# Antibody side chains at the surface of a RelE/StbE toxin

The target is a type II toxin-antitoxin system mRNA interferase toxin of the RelE/StbE family, from Candidatus Collierbacteria.

Target sequence: MEIEYPKRFLKAVRNLPLSEQLLLSQKIEIFKNNPQDPKLKTHQLTGKLKHIHSFSLTHSKRVLFVINDSKYIFIAVGSHDQVYR

Starting antibody Fv, with heavy and light chains each numbered sequentially: VH: EVQLVESGGGLVQPGGSLRLSCAASGFNLGYAYIHWVRQSPGKGLEWVARIVPIDDDTRYADSVKGRFTISADTSKNTAYLQMNSLRAEDTAIYYCSRQKILEFFALDYWGQGTLVTVSS VL: DIQMTQSPILLSASVGDRVTITCRASQDIDLLLAWYQQRTNGSPRLLIYSADNLYSGVPSRFSGSRSGTDFTLTISSLQPEDEADYYCQQFNSDPLTFGAGTKVEIK

A model of the two together, with the target as the first chain:
Amino acid sequence: MEIEYPKRFLKAVRNLPLSEQLLLSQKIEIFKNNPQDPKLKTHQLTGKLKHIHSFSLTHSKRVLFVINDSKYIFIAVGSHDQVYR
Amino acid sequence: EVQLVESGGGLVQPGGSLRLSCAASGFNLGYAYIHWVRQSPGKGLEWVARIVPIDDDTRYADSVKGRFTISADTSKNTAYLQMNSLRAEDTAIYYCSRQKILEFFALDYWGQGTLVTVSS
Amino acid sequence: DIQMTQSPILLSASVGDRVTITCRASQDIDLLLAWYQQRTNGSPRLLIYSADNLYSGVPSRFSGSRSGTDFTLTISSLQPEDEADYYCQQFNSDPLTFGAGTKVEIK
């Protein structure tokens, strides 16, 4: 499995509390085994954003990603309002 | 293939200066933490400094703060450790190493090291 | 500063033995601990990250565990090539301190 982390995404990760960075690392291990693992609560967005998928980081924060030619590209992390607007 | 190659070590008198280089290949240095870690006989491994080039964040061990400066030139994919006011206790093998910003809280690649000897 | 107390300093064992090395952190560090191996004349090599995750390419005889602030590296069946120095390092807070090391030698 190939995952890409663009610069903007990495900057956003650096702004997370250390505990959430550790949690994200654990969620990424789950994601590498199965992106559809129930623990991730992965779902596809709707409408014009239907090529974007999301998985849960915390009760209030999600990770957004896209799939391009068998690559997963993580594009955003943050609160529901920050990542869905 | 990920590689880190240190250079710039040598013999220097107390109070002298050296600049170490860490040339990276196989990854973008600008998207990682780069660390300097030193190892001396009897003291084992000691963390020295880290830089995160993406936001210019630098951190130092108290033993080197004010004397050493870590920097990076992302256009050359190279990190540096400027060491000033060197002391006998700075004698060590200096490694540079990588930490990915994400996935690992660990130093997953290490160079071969460069020896710094501070002696009169 | 977080102190990492590593034990034993020296461990002598036979091929096939189960070997256990311990690091104790002076305060809570969550899962933010890595284990390294350093063979004679070599650079350190990552074995375990986040306390219990085996790094890619590391033999499955290596494992890590955590109980509170006590962390353990286990080699389930010691091999000749495992003769080395072993170090832990915490990543919870700066400075990112190492344990003093454990020398593992083959009888």

Every structure and every change in binding described here is computed rather than measured.

## Light CDR2 and heavy CDR3

The first candidate carries light N53R, in CDR2, where the asparagine only grazes target E29. Predicted binding is stronger, and this becomes the parent sequence. The arginine also makes little direct contact, so the benefit may come from longer-range attraction between its positive charge and the glutamate.

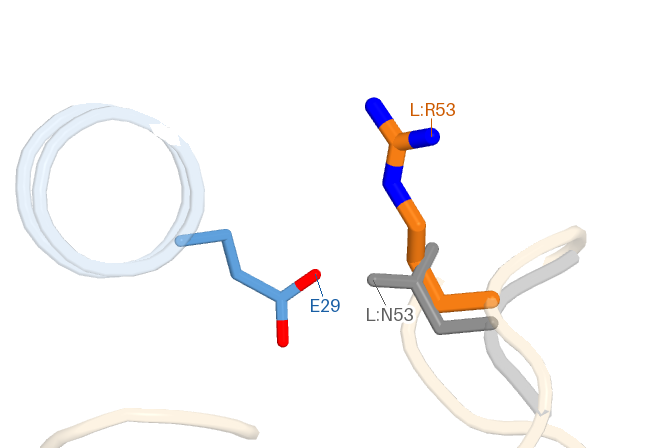
Light N53R beside target E29, with the old side chain gray, the new one orange and target residues blue. In every panel, a dashed line is a polar contact in that particular model; some don't hold up in repeat predictions, and the text doesn't count them.

Next comes heavy L102I + E103S, in CDR3. The leucine lies against target Y5, F9, L10, V13, L24 and I28. The glutamate touches and hydrogen-bonds to target Y5 and forms a salt bridge with target K32. Predicted binding is weaker, so the parent sequence stays. Isoleucine keeps all those neighbors except target L24, while serine instead touches target S25 and hydrogen-bonds to the backbone of target Q21. Light L31 gains contact with target L22, but light Y49 loses its hydrogen bond to target E29. Losing the glutamate's interactions is a plausible cost, though the two substitutions cannot be separated.

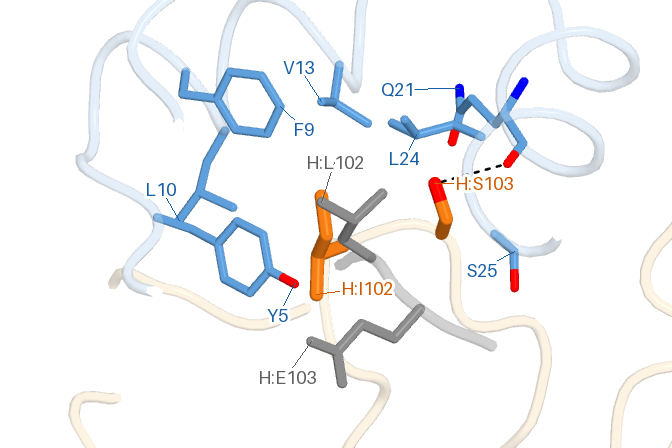
Heavy L102I + E103S among target Y5, F9, L10, V13, Q21, L24 and S25.

Heavy F104Y + F105I alters the next two CDR3 positions. Heavy F104 brushes target S25, and heavy F105 rests on target L18, Q21 and L22. The pair gives stronger predicted binding and joins the parent sequence. Tyrosine still only brushes target S25, and isoleucine retains just target L22. These contacts do not explain the gain, and neither substitution can take sole credit.

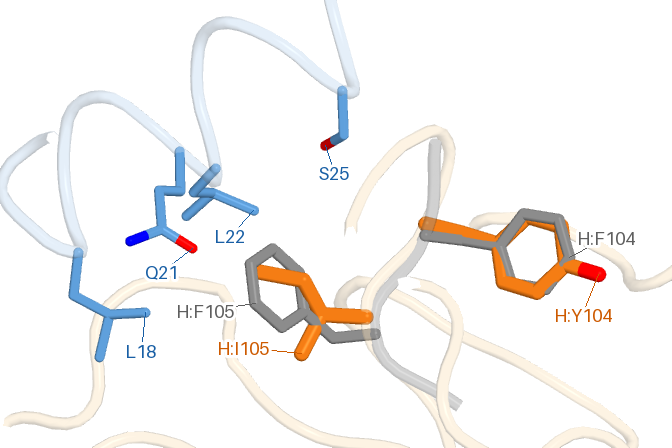
Heavy F104Y + F105I near target L18, Q21, L22 and S25.

## Side chains facing the target's helices

Light L31F replaces a CDR1 leucine that scarcely reaches target L22 and Q26. Predicted binding is much weaker, and the leucine stays. No reliable bound arrangement emerges; perhaps this edge of the interface cannot accommodate a rigid aromatic ring.

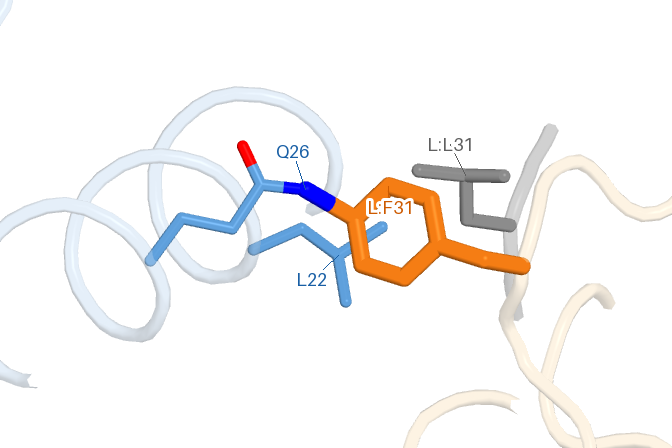
Light L31F beside target L22 and Q26.

Heavy I101V + light S50L changes a CDR3 isoleucine lying against target L10 and R14, and a CDR2 serine just within reach of target L22. With much weaker predicted binding, the candidate is dropped. Its placement on the target is uncertain. Lost nonpolar contact on the heavy chain, added bulk on the light chain, or both could be responsible.

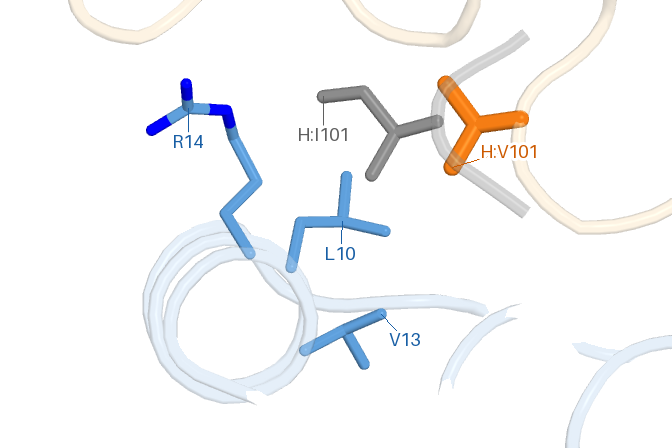
Heavy I101V with target L10, V13 and R14.

Heavy I54V shortens a CDR2 side chain that contacts target K7, L10 and K11. Predicted binding becomes much weaker, so isoleucine is retained. The modelled complex is too uncertain to assign new contacts. Lysines have long hydrocarbon stems, and isoleucine's extra carbon may help it reach these and the neighboring leucine.

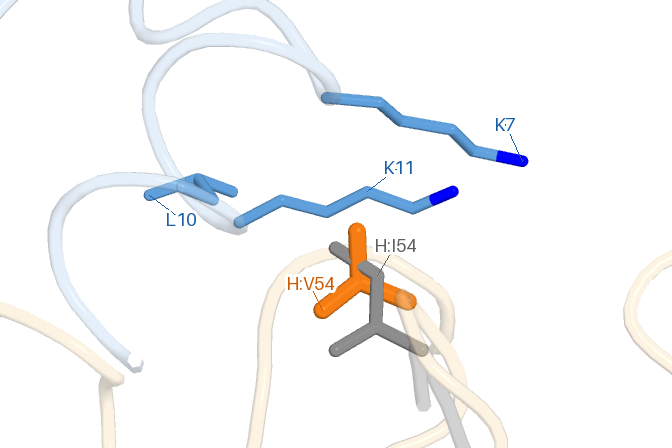
Heavy I54V with target K7, L10 and K11.

In CDR1, heavy Y31D replaces a tyrosine resting on target K7 and L10. The result is weaker predicted binding, and the parent sequence stands. Aspartate forms a salt bridge with target K7 and still touches target L10. Elsewhere, heavy E103 gains a backbone hydrogen bond to target S25, while heavy I105 leaves target L22. The new charge pair probably fails to repay the loss of the broad ring, since charged groups must shed water to meet.

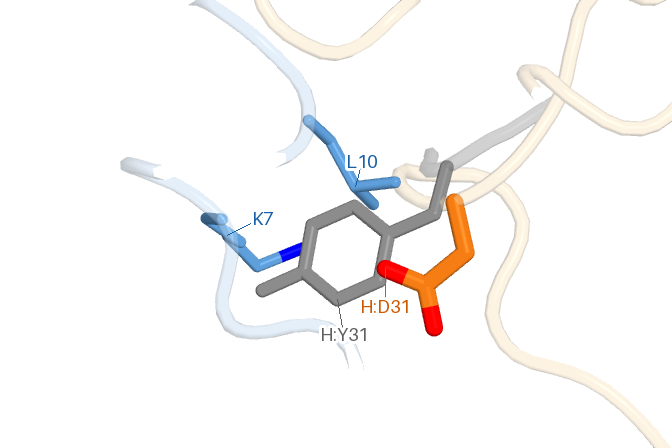
Heavy Y31D beside target K7 and L10.

Light L32D puts aspartate in place of a CDR1 leucine that contacts target L18 and L22. Predicted binding is much weaker, and the substitution is discarded. There is no dependable model of the new contacts, but a charge facing two leucines would likely lose hydration without finding a partner.

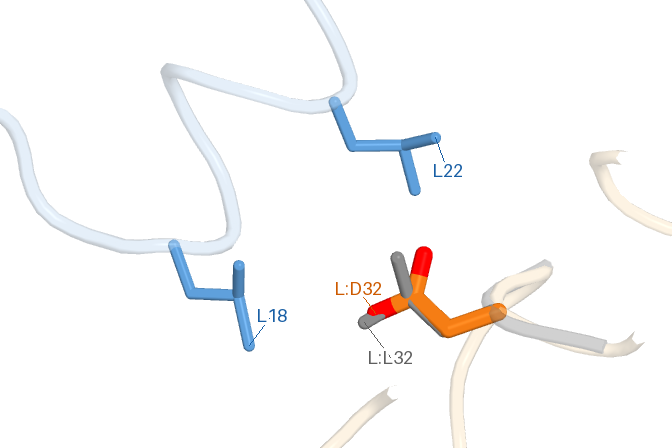
Light L32D, laid onto the parent sequence's pose, beside target L18 and L22.

## Around target R14

Heavy V52W enlarges a CDR2 valine that sits against target R14. Much weaker predicted binding follows, so valine remains. Tryptophan touches target K11 and R14, and heavy E103 gains a backbone hydrogen bond to target S25. However, heavy Y33 no longer rests against target R14, and heavy I54 loses target L10. The large ring appears to disturb its neighbors, at a cost not offset even by separating the like charges of heavy R50 and target R14.

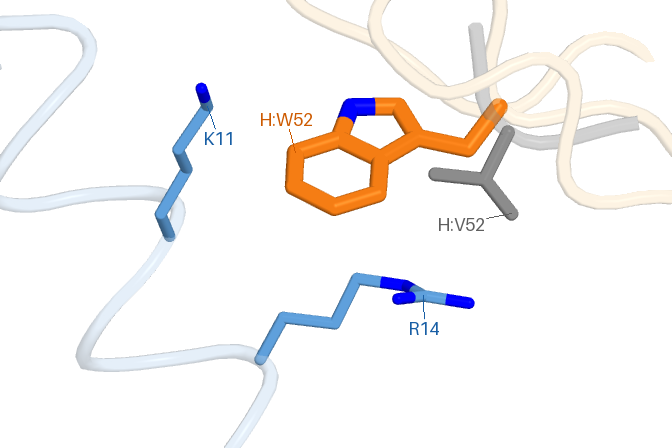
Heavy V52W with target K11 and R14.

Heavy D57W + I101M replaces a CDR2 aspartate salt-bridged to target R14, along with the CDR3 isoleucine touching target L10 and R14. Predicted binding is much weaker, and neither substitution is kept. The antibody cannot be placed reliably. Removing a charge partner of the arginine is a likely cost, though the more flexible methionine may contribute.

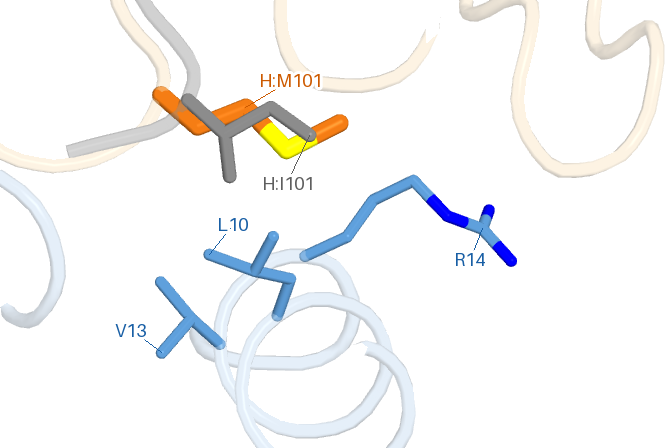
Heavy I101M with target L10, V13 and R14.

## Heavy CDR3 near target Y5, S25 and K32

Heavy E103Q + Y104H changes the glutamate that engages target Y5 and K32 and the tyrosine that skims target S25. This candidate has much weaker predicted binding and is set aside. Its bound geometry is unresolved. Glutamine can hydrogen-bond but cannot form the salt bridge, which may matter, although histidine's share is unknown.

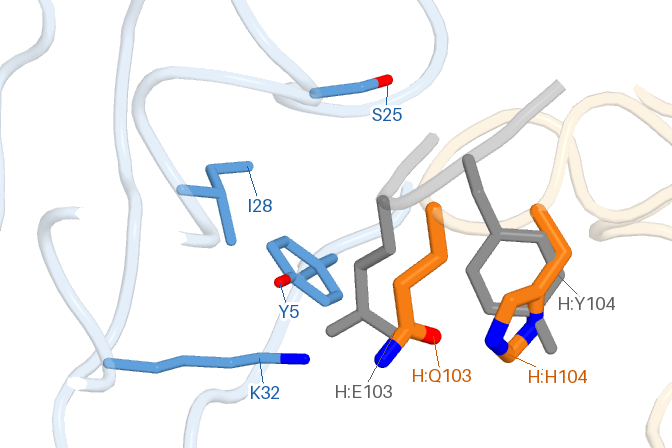
Heavy E103Q + Y104H near target Y5, S25, I28 and K32.

Heavy Y104K changes only the tyrosine, with its marginal contact to target S25. Predicted binding is much weaker, leaving the parent sequence unchanged. No trustworthy complex is obtained, and so slight an original contact does not explain the loss. A large aromatic ring here may support the shape of CDR3.

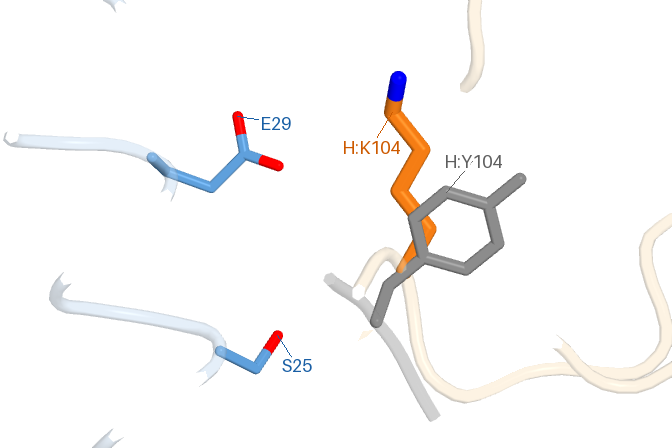
Heavy Y104K near target S25 and E29.

Heavy E103W changes only the glutamate, the partner of target Y5 and K32. This makes predicted binding much weaker, and glutamate stays. The new contacts are uncertain, but tryptophan removes the negative charge and adds bulk. All three replacements of this glutamate are consistent with a preference for an acid, though only this one is tested alone.

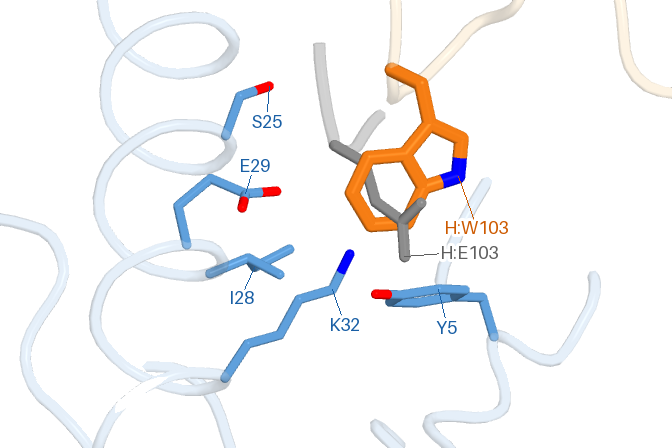
Heavy E103W among target Y5, S25, I28, E29 and K32.

## Heavy CDR2 and CDR3, from target R14 to the nonpolar patch

Heavy V52I + D57N alters two CDR2 neighbors of target R14: the valine lying against it and an aspartate pairing with its charge. Predicted binding turns out much weaker, and the pair is rejected. No convincing bound structure results. Neutralizing the aspartate or crowding the arginine with isoleucine could each account for this.

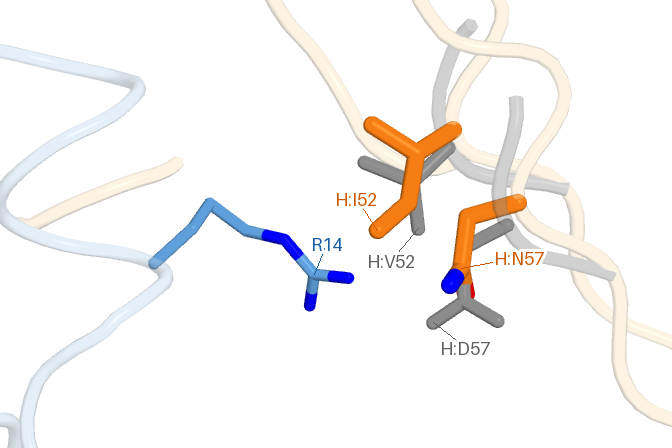
Heavy V52I + D57N, laid onto the parent sequence's pose, beside target R14.

Heavy L102V shortens the CDR3 leucine, which in the current parent sequence contacts target Y5, F9, L10, V13 and I28. Predicted binding is much stronger, and valine enters the parent sequence. It touches target Y5, L10 and L24, while heavy E103 gains a backbone hydrogen bond to target S25 and heavy I105 loses target L22. The smaller side chain may let the loop settle more comfortably. The hydrogen bond alone is an insufficient explanation, since it also appears with heavy Y31D and V52W.

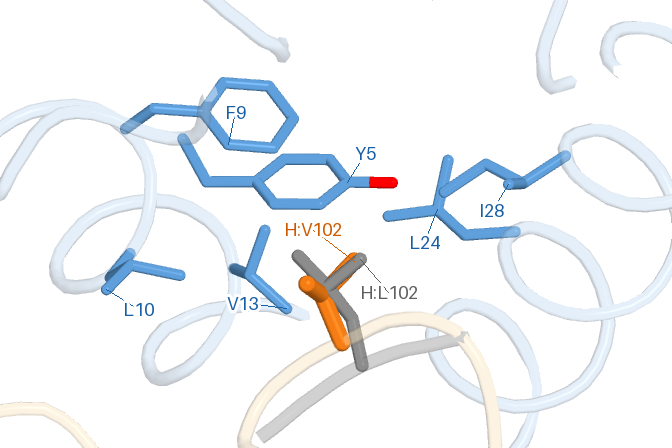
Heavy L102V among target Y5, F9, L10, V13, L24 and I28.

Heavy V52Q exchanges the CDR2 valine against target R14 for a longer, polar residue. Predicted binding is much weaker, so valine is kept. Glutamine touches and hydrogen-bonds to target R14, but heavy Y33 loses its own hydrogen bond there. Heavy R50 is no longer close to that arginine, and heavy V102 and I105 gain contact with target V13 and L22, respectively. As with tryptophan, and possibly isoleucine, a residue larger than valine seems to upset the arrangement around target R14.

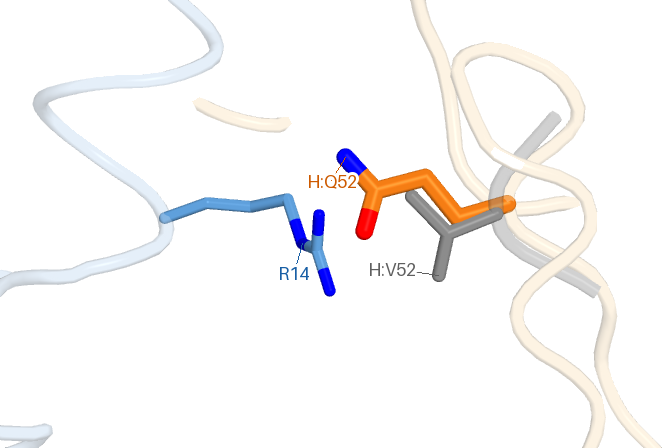
Heavy V52Q beside target R14.

## The interface as a whole

The best design carries light N53R and heavy L102V + F104Y + F105I. Its predicted binding is much stronger than that of the starting antibody, and its interface is modelled with confidence.

Its sequence is: VH: EVQLVESGGGLVQPGGSLRLSCAASGFNLGYAYIHWVRQSPGKGLEWVARIVPIDDDTRYADSVKGRFTISADTSKNTAYLQMNSLRAEDTAIYYCSRQKIVEYIALDYWGQGTLVTVSS VL: DIQMTQSPILLSASVGDRVTITCRASQDIDLLLAWYQQRTNGSPRLLIYSADRLYSGVPSRFSGSRSGTDFTLTISSLQPEDEADYYCQQFNSDPLTFGAGTKVEIK

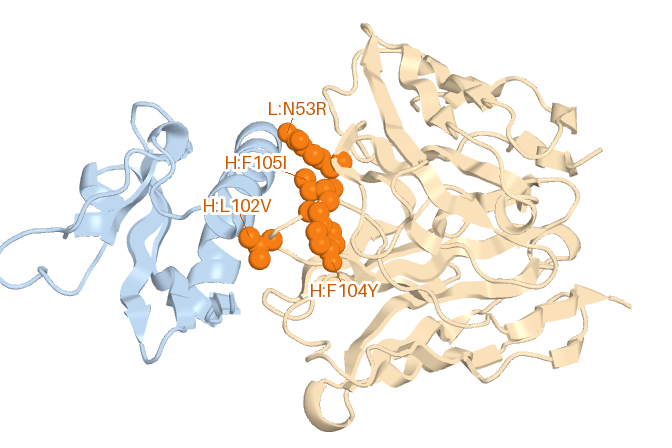
The whole complex, with the target pale blue, the antibody pale orange and side chains that differ from the start as orange spheres.

The predictions favor a closely fitted site for target R14: acids at heavy 55 and 57, a hydrogen-bonding tyrosine at heavy 33, a compact valine at heavy 52 and isoleucine at heavy 101. Nearby, the ring of heavy Y31 and the branched chain of heavy I54 together cover target K7, L10 and K11.

In heavy CDR3, they favor a small nonpolar residue at 102 against target Y5, L10 and L24, glutamate at 103 for target Y5 and K32, and a large aromatic residue at 104. Light L31 and L32 supply nonpolar partners for target L22 and L18. Target E29 takes a hydrogen bond from light Y49 and, in the best design, a salt bridge from light R53.

The predictions argue against enlarging heavy V52 or light L31, shortening heavy I54, and placing charges at heavy 31, heavy 104 or light 32. Every candidate that removes the acid at heavy 57 or 103 also has weaker predicted binding, though most carry a second substitution. A new salt bridge or hydrogen bond has to be weighed against the contacts it displaces.